Recognition of a Bacillaceae cupin by a nanobody

The starting design was a 117-residue nanobody set against the strands and loops of a cupin from Bacillaceae. Every outcome here was a prediction drawn from a computed structure of the complex, with nothing measured.

Target sequence: MEIKSLSEYQEFSETSFKKQIIFQKQESVVFKLNFMPGQALPLHKHPGTQVYLLVLEGVGEVQLEEEKKKVTTGDVIHVDGDELFAFANTGDTKTSLYVFLNKIPDERYAKNI

Starting nanobody: QVQLQESGGGLVQPGGSLRLSCAASGFTFSDYFFRWYRQAPGEEREFVAFINYDDGSKNYADSVKGRFTISRDNGKNTLYLQMNSLKPEDTAVYFCVATSLRYPDSWGQGTQVTVSS

Co-folded model of the target and the binder:
């Protein structure tokens, strides 16, 4: 059993967002993304994965392919890792995201037997 | 592909004013948000100001609030930093940064601001 406090994952950089790994397992990663105002993670993919994000604090704008949406504290977001995703802190305060990246299980293990 | 060119730096006395410009080309200016950074000799780059797309949500470092104003003219593809009540501590190379949801950050080359008697 591993227990960690998010209060230990508060690194922010003046020049670029920060990514802090919380848990790293064979088929999943949990990390925190920390954005000062105006910082962004541009369009990218995580092929073969499912991505789940929680806005821990602050506001921002997400883009999935060509669609943009505003998000705020408490919003939960699912992204298929084969799609282009981006996030920017478009507010005037710090924003943090809790991110769970899960590799899609082998089909043999996802079936009822 | 994004090109940024700062200008308007120079030597100024304490209490004086300067207006920095950042001319942008090679992209759709209105899709970008912008920041100003500065770097004094021997120090790390420091955030100065942020402006959102066009209506202007803005944010400033505490050290420049009330003295500096960030603005943008989407018709001229130009970002501005009005710097008033300048202090010796404001001496630095100033950089503009273009940020988008599609591409990594693009940095300008910088313009020198020197505040000295």
């Amino acid at each position: 059993m591993e227990i960690k406090s998010l209060s230990e994952y508060q690194e922010f950089s003046e020049t670029s967002f920060k990514k802090q790994i919380i848990f790293q397992k064979q088929e999943s990663v949990v990390f925190k993304l920390n954005f000062m105002p105006g910082q962004a993670l541009p369009l990218h993919k995580h092929p073969g994965t499912q991505v789940y994000l929680l806005v821990l604090e602050g506001v921002g704008e997400v883009q999935l392919e060509e669609e943009k949406k505003k998000v705020t504290t408490g919003d939960v977001i699912h992204v298929d890792g084969d799609e282009l995703f981006a996030f920017a802190n478009t507010g005037d305060t710090k924003t943090s995201l809790y991110v769970f990246l899960n590799k899609i299980p082998d089909e043999r293990y996802a079936k009822n037997i | 592909q994004v090109q940024l060119q700062e200008s308007g730096g120079g030597l100024v006395q304490p209490g004086g004013s300067l207006r920095l410009s950042c001319a942008a080309s090679g992209f759709t200016f209105s899709d970008y948000f912008f920041r100003w950074y500065r770097q004094a000799p021997g120090e790390e780059r420091e955030f100065v100001a942020f402006i959102n797309y066009d209506d202007g949500s803005k944010n400033y470092a505490d050290s420049v609030k009330g003295r500096f104003t960030i603005s943008r003219d989407n018709g001229k593809n130009t970002l501005y930093l009005q710097m008033n009540s300048l202090k010796p501590e404001d001496t630095a190379v100033y950089f503009c940064v273009a940020t988008s949801l599609r591409y990594p950050d693009s940095w300008g080359q910088g313009t020198q601001v020197t505040v000295s008697s």

Residues are numbered sequentially along each chain, without an antibody numbering scheme. In CDR1, F33 and R35 lay against the target's G38. In CDR2, F50 and N59 flanked the target's P37, while N52 and Y53 hydrogen-bonded to its T90 backbone and E61, respectively. In CDR3, L101 rested on the target's strands and R102 formed a salt bridge with its E66. Framework residues Y37, R45, F47 and W107 met the target's E14–T15 loop. Each mutant was made from, and compared with, the best design so far, called the baseline.

1. Engineered into CDR2, the N52L mutation was predicted to loosen binding. Asparagine had hydrogen-bonded to the backbone of the target's T90, and the mutant could not be placed reliably. Leucine is similar in size but has no polar side-chain atoms, so the missing bond was a likely cause.

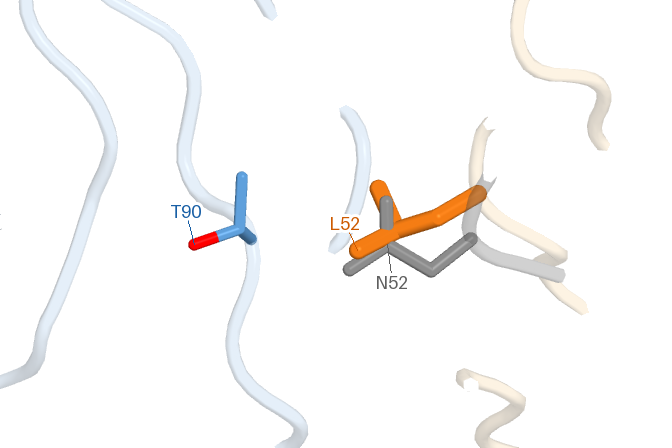
N52L beside the target's T90, with the old side chain gray, the new one orange and target residues blue. Each close-up shows one of several predicted models, with close polar atoms joined by dashes; the discussion ignores those that don't recur across predictions.

2. With N59Y in CDR2 and Y103R in CDR3, the predicted interaction was strongly favoured, and this mutant became the baseline. Tyrosine offered a broader surface to the target's P37 and D92, while position 103 only grazed its P42, before and after. The binder's F50 and N52 settled against the target's T90, and S57 against G91, although R35 left Q39. Neither mutation could be credited alone.

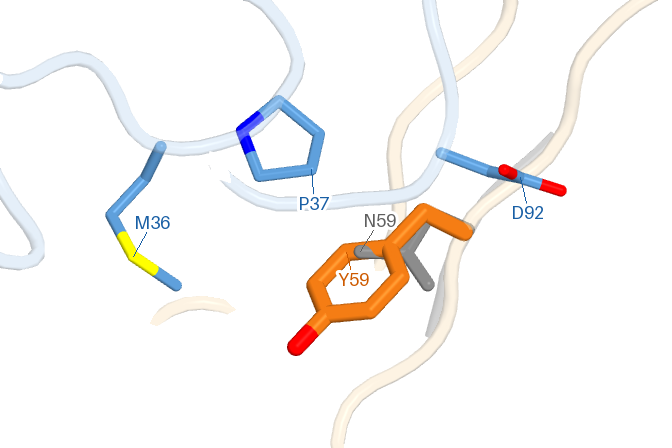
N59Y with the target's M36, P37 and D92.

3. The affinity of the CDR1 mutant R35V was estimated to be far below the baseline's. Arginine had lain against the target's G38 and hydrogen-bonded to its backbone. The mutant had no dependable placement, probably because valine had neither the reach nor the polar tip.

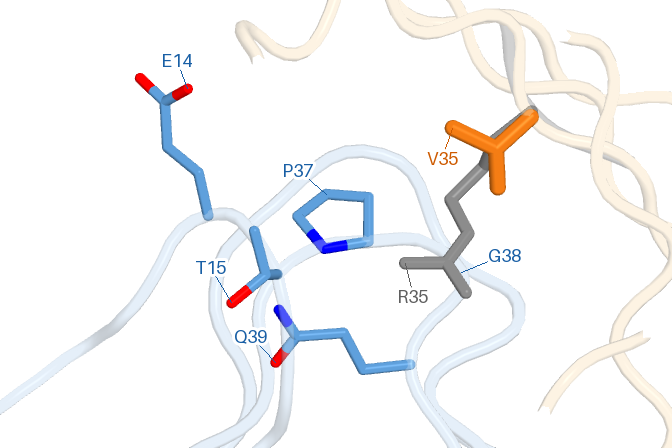
R35V, overlaid on the earlier pose, with the target's E14, T15 and P37–Q39.

4. What S57V in CDR2 produced was tighter predicted binding, and it joined the baseline. Serine had touched the target's G91; valine reached both G91 and D92, and the binder's Y53 pressed against the target's E61. The branched, nonpolar side chain seemed to cover this loop more fully.

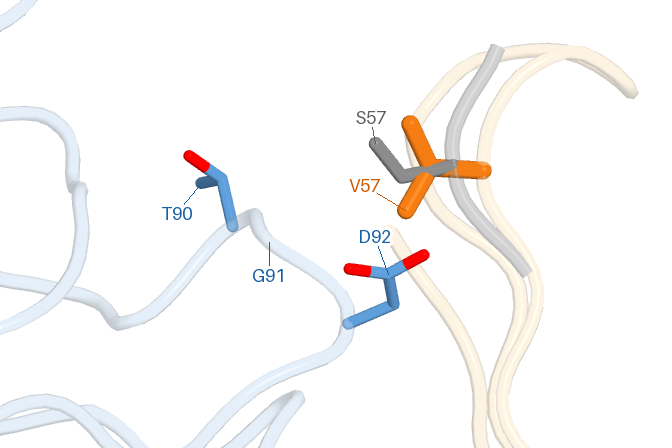
S57V with the target's T90, G91 and D92.

5. The CDR2 mutant D55S was predicted to perform on par with the baseline and was not kept. Neither side chain made lasting contact with the target, which probably explained why the charge was dispensable. The binder's N52 lost its close fit against the target's T90 at no evident cost.

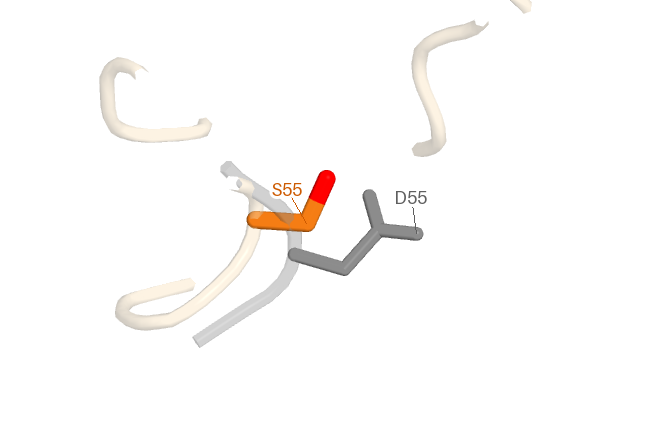
D55S, with no target residue near enough to draw.

6. Introduced together, F50H in CDR2 and R102N in CDR3 greatly loosened modelled binding, leaving no credible pose. Phenylalanine had covered the target's P37, G38 and T90, and arginine had lain along its L43 and paired with E66. Histidine is more polar than phenylalanine, and asparagine cannot form a salt bridge; either change might have been responsible.

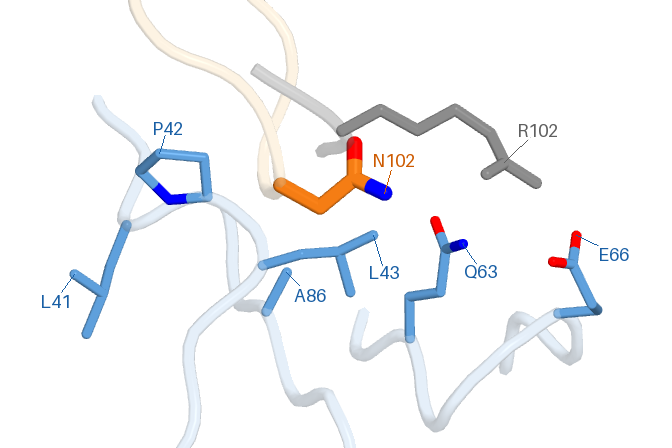
R102N, overlaid on the earlier pose, with the target's L41–L43, Q63, E66 and A86.

7. Under G56S in CDR2, the computed interaction was essentially unaffected, and the baseline stood. Glycine and serine both stayed clear of the target, so the added hydroxyl apparently had nothing to engage. The binder's N52 again eased away from the target's T90.

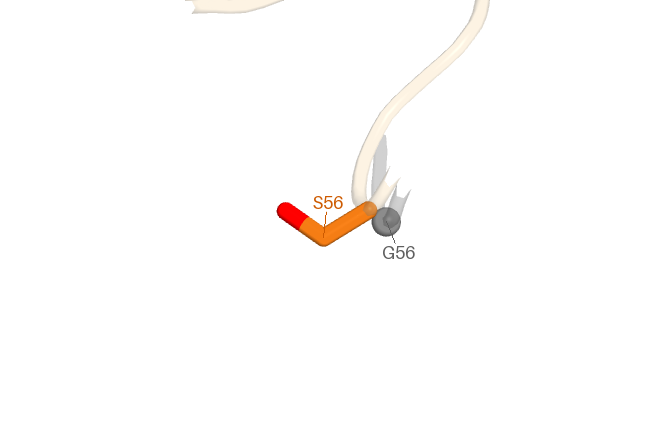
G56S, with no target residue within drawing range.

8. The affinity of the CDR2 double mutant N52H and Y59V was estimated to be lower than the baseline's. Histidine still touched the target's T90 but lacked the backbone hydrogen bond. Valine kept the target's D92 while giving up M36 and P37. The binder's F50 and V57 also lost their contacts with the target's T90–D92 loop. New contacts from R35 to the target's Q39 and from P104 to its P42 evidently did not compensate, and the two mutations' shares remained unresolved.

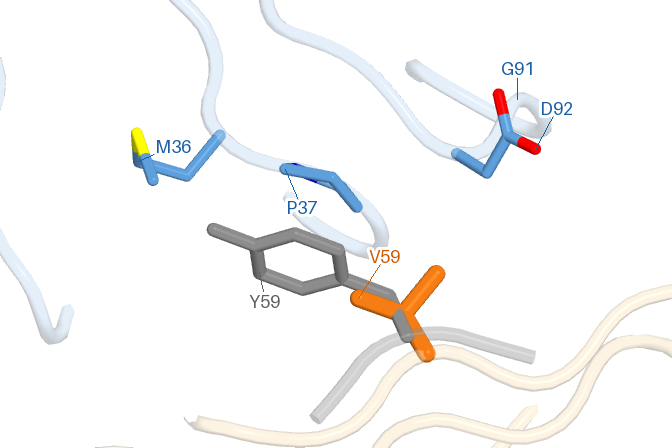
Y59V with the target's M36, P37, G91 and D92.

9. What V57F in CDR2 and S100P in CDR3 produced was much weaker predicted binding, with no trustworthy placement. Valine had fitted against the target's G91 and D92, while serine had only brushed its A40 and P42. Phenylalanine may have crowded the target's loop, or proline may have distorted CDR3 beside L101.

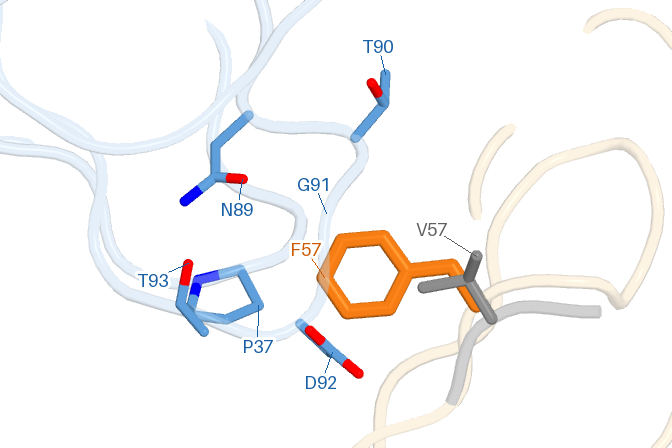
V57F, overlaid on the earlier pose, with the target's P37 and N89–T93.

10. The CDR1 mutant F33M was predicted to outperform the baseline and replaced it. Phenylalanine had touched the target's G38 and A88; methionine kept G38 and exchanged A88 for T90. Its flexible chain may have followed the surface better than a rigid ring. The gain came even though R35 lost its hydrogen bond to the target's G38 and Y53 its close fit against E61.

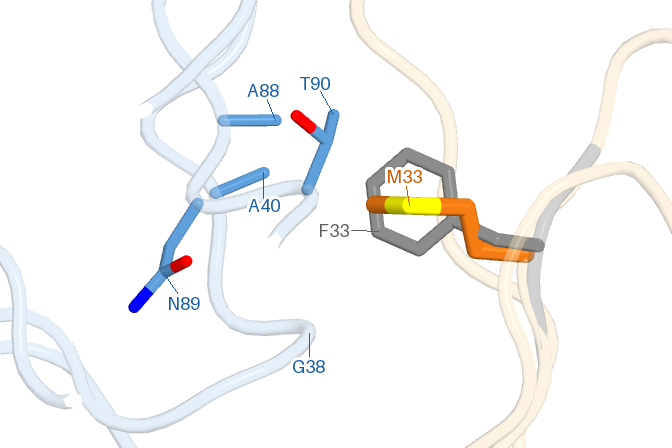
F33M with the target's G38, A40 and A88–T90.

11. Engineered into CDR3, S100W loosened predicted binding. Serine had skimmed the target's A40 and P42, whereas tryptophan found no stable contact. The binder's Y53 regained its fit against the target's E61, but M33 lost G38 and L101 lost K68, suggesting that the bulky ring unsettled its neighbours.

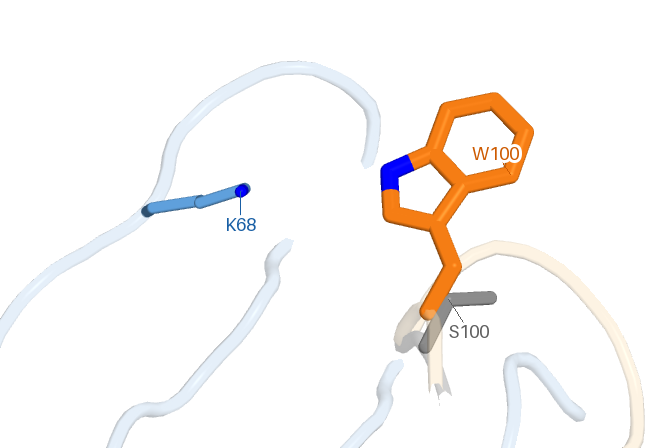
S100W with the target's K68.

12. With R35G in CDR1, the modelled interaction was strongly disfavoured, and no reliable pose emerged. In this baseline, arginine lay against the target's G38 and Q39 without the earlier hydrogen bond. Together with R35V, the result suggested that the long side chain mattered even without that bond.

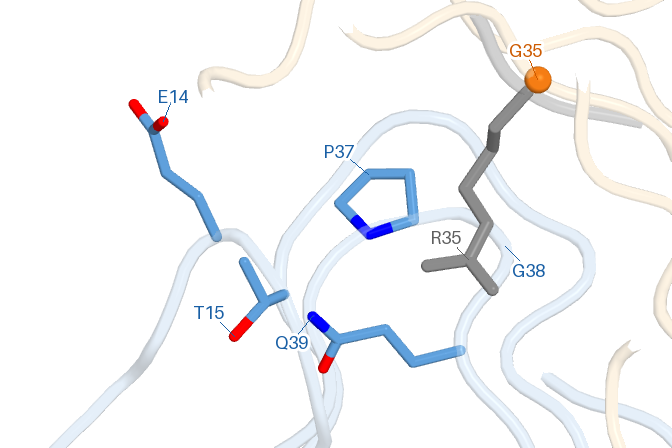
R35G, overlaid on the earlier pose, with the target's E14, T15 and P37–Q39.

13. The affinity of the CDR2 mutant F50W was estimated to be far lower than the baseline's. Tryptophan kept the target's P37, G38 and T90 and added G91. The binder's Y37 also gained a hydrogen bond to the target's T15 backbone, and Y53 closed on E61. However, M33 and R35 both lost the target's G38, and M33 lost T90 too. The larger ring appeared to win its contacts at the expense of CDR1.

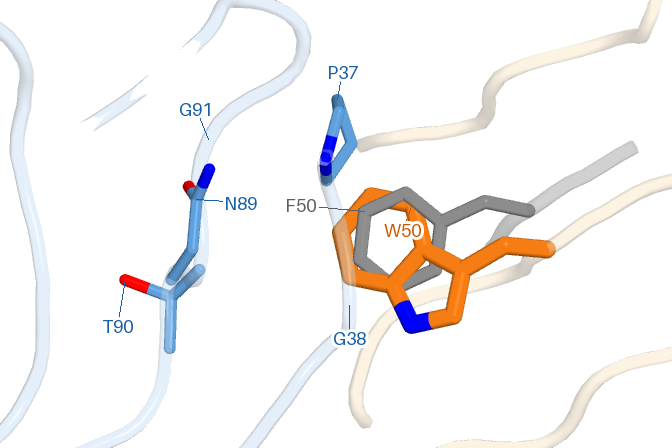
F50W with the target's P37, G38 and N89–G91.

14. What T99E in CDR3 produced was far weaker computed binding, without a convincing pose. Threonine had only lightly touched the target's G38 and A40, so lost contacts explained little. A longer, charged side chain was plausibly hard to accommodate beside these small, uncharged residues.

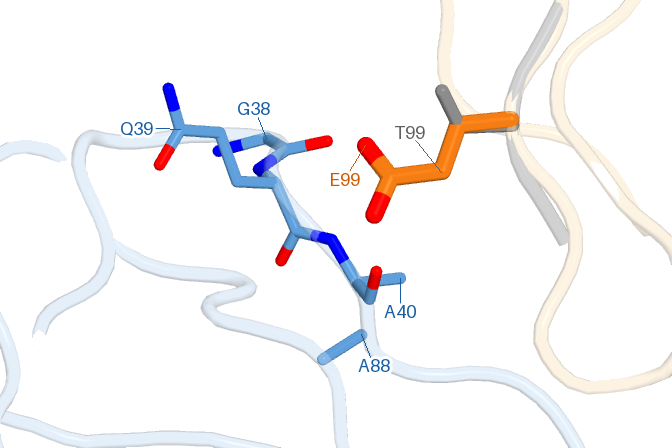
T99E, overlaid on the earlier pose, with the target's G38–A40 and A88.

15. The CDR3 mutant L101N was predicted to perform much worse than the baseline. Leucine had spanned the target's E61, Q63, K68, A86, F87 and A88 while bonding backbone to backbone with L43. Asparagine kept that bond and added one to Q63, but otherwise rested only on A86. A polar contact seemed a poor exchange for broad nonpolar coverage.

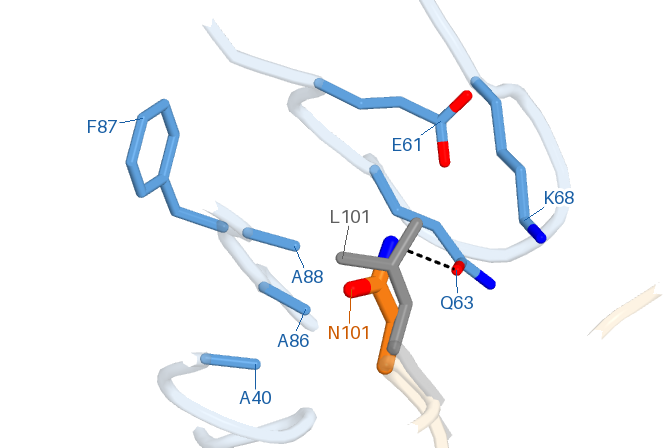
L101N with the target's A40, E61, Q63, K68 and A86–A88.

16. Placed in CDR3, P104W preserved predicted binding and was not adopted. Proline had just reached the target's P42, whereas tryptophan lay against its F17, L41 and P42. The contacts did not explain why this added hydrophobic surface brought no gain.

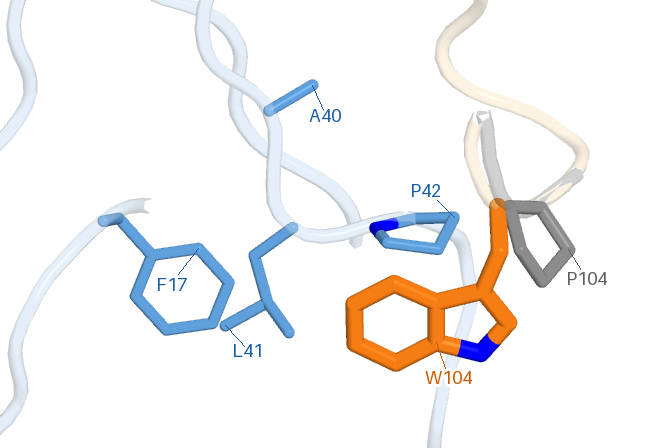
P104W with the target's F17 and A40–P42.

17. Under Y59N in CDR2 and R103Y in CDR3, which restored the starting residues, the predicted interaction was heavily disfavoured. Tyrosine had covered the target's M36, P37 and D92, while arginine had only grazed P42, and the mutant could not be positioned with confidence. The pair thus still mattered; the contacts pointed towards position 59, although no mutant isolated the effect.

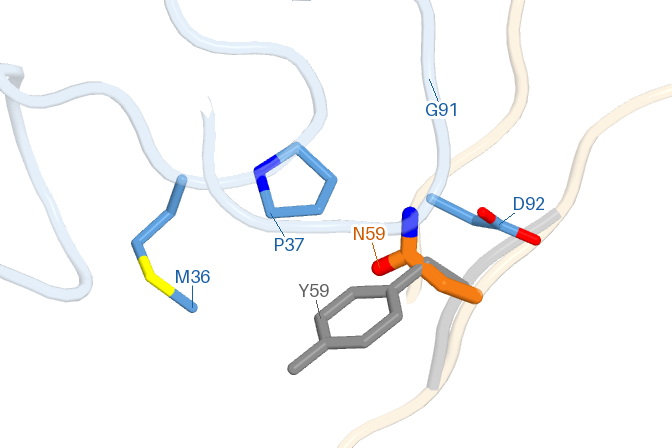
Y59N, overlaid on the earlier pose, with the target's M36, P37, G91 and D92.

18. The affinity of the CDR3 mutant L101I was estimated to be far below the baseline's. Isoleucine touched the same strand residues of the target and added V62, but the backbone hydrogen bond to L43 disappeared, and the binder's M33 left the target's G38. Branching nearer the main chain may have shifted the loop, implying that shape mattered as well as hydrophobicity.

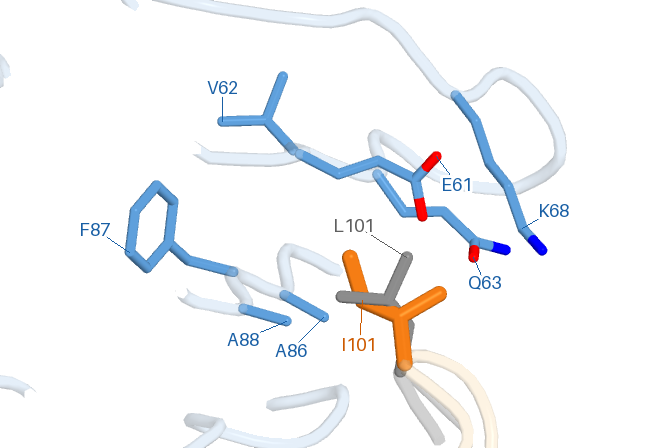
L101I with the target's E61–Q63, K68 and A86–A88.

19. What Y59F in CDR2 produced was essentially unaltered predicted binding, and tyrosine was retained. Both rings covered the target's M36, P37 and D92, suggesting that the aromatic surface supplied the contact and the hydroxyl added little.

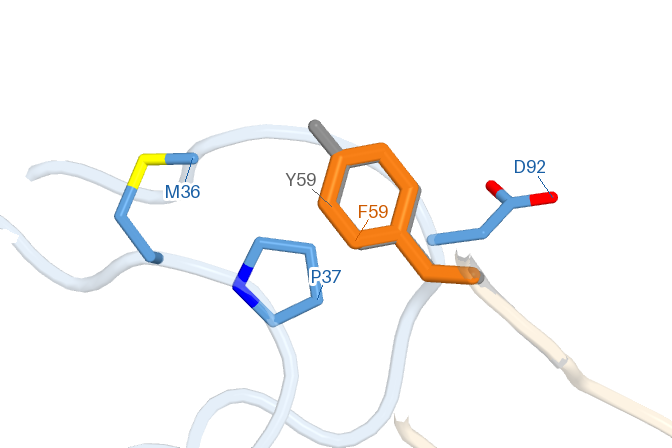
Y59F with the target's M36, P37 and D92.

The best design overall came from mutant 10 and carried F33M, S57V, N59Y and Y103R. Its interface was modelled with confidence, and its predicted binding was far better than the starting design's.

Final nanobody: QVQLQESGGGLVQPGGSLRLSCAASGFTFSDYMFRWYRQAPGEEREFVAFINYDDGVKYYADSVKGRFTISRDNGKNTLYLQMNSLKPEDTAVYFCVATSLRRPDSWGQGTQVTVSS

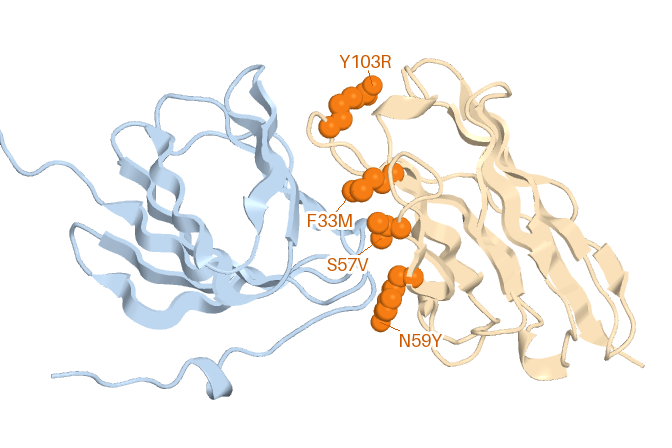
The whole final complex, with the target pale blue, the binder pale orange and side chains that differ from the start as orange spheres.

The predictions favoured a close fit over the target's M36–Q39 segment and T90–D92 loop. On the binder, this meant flexible methionine at 33, long arginine at 35, phenylalanine at 50, hydrogen-bonding asparagine at 52, compact valine at 57 and an aromatic ring at 59, introduced alongside R103. In CDR3 they favoured leucine at 101, covering the target's strands while keeping its backbone bond to L43. The best design also retained polar links from R102 to the target's E66, Y53 to E61, and Y37 and F47 to E14, though none was tested alone.

The changes to avoid, by these predictions, were shortening the binder's R35, removing the hydrogen bond at 52, placing tryptophan at 50 or 100 or glutamate at 99, and exchanging L101 for a polar or β-branched residue. The substitutions tried at 55, 56 and 104 made little difference. Extra contacts were not enough in themselves: the modelled target favoured side chains that fitted while leaving CDR1 seated on its G38 and the CDR3 backbone bonded to its L43.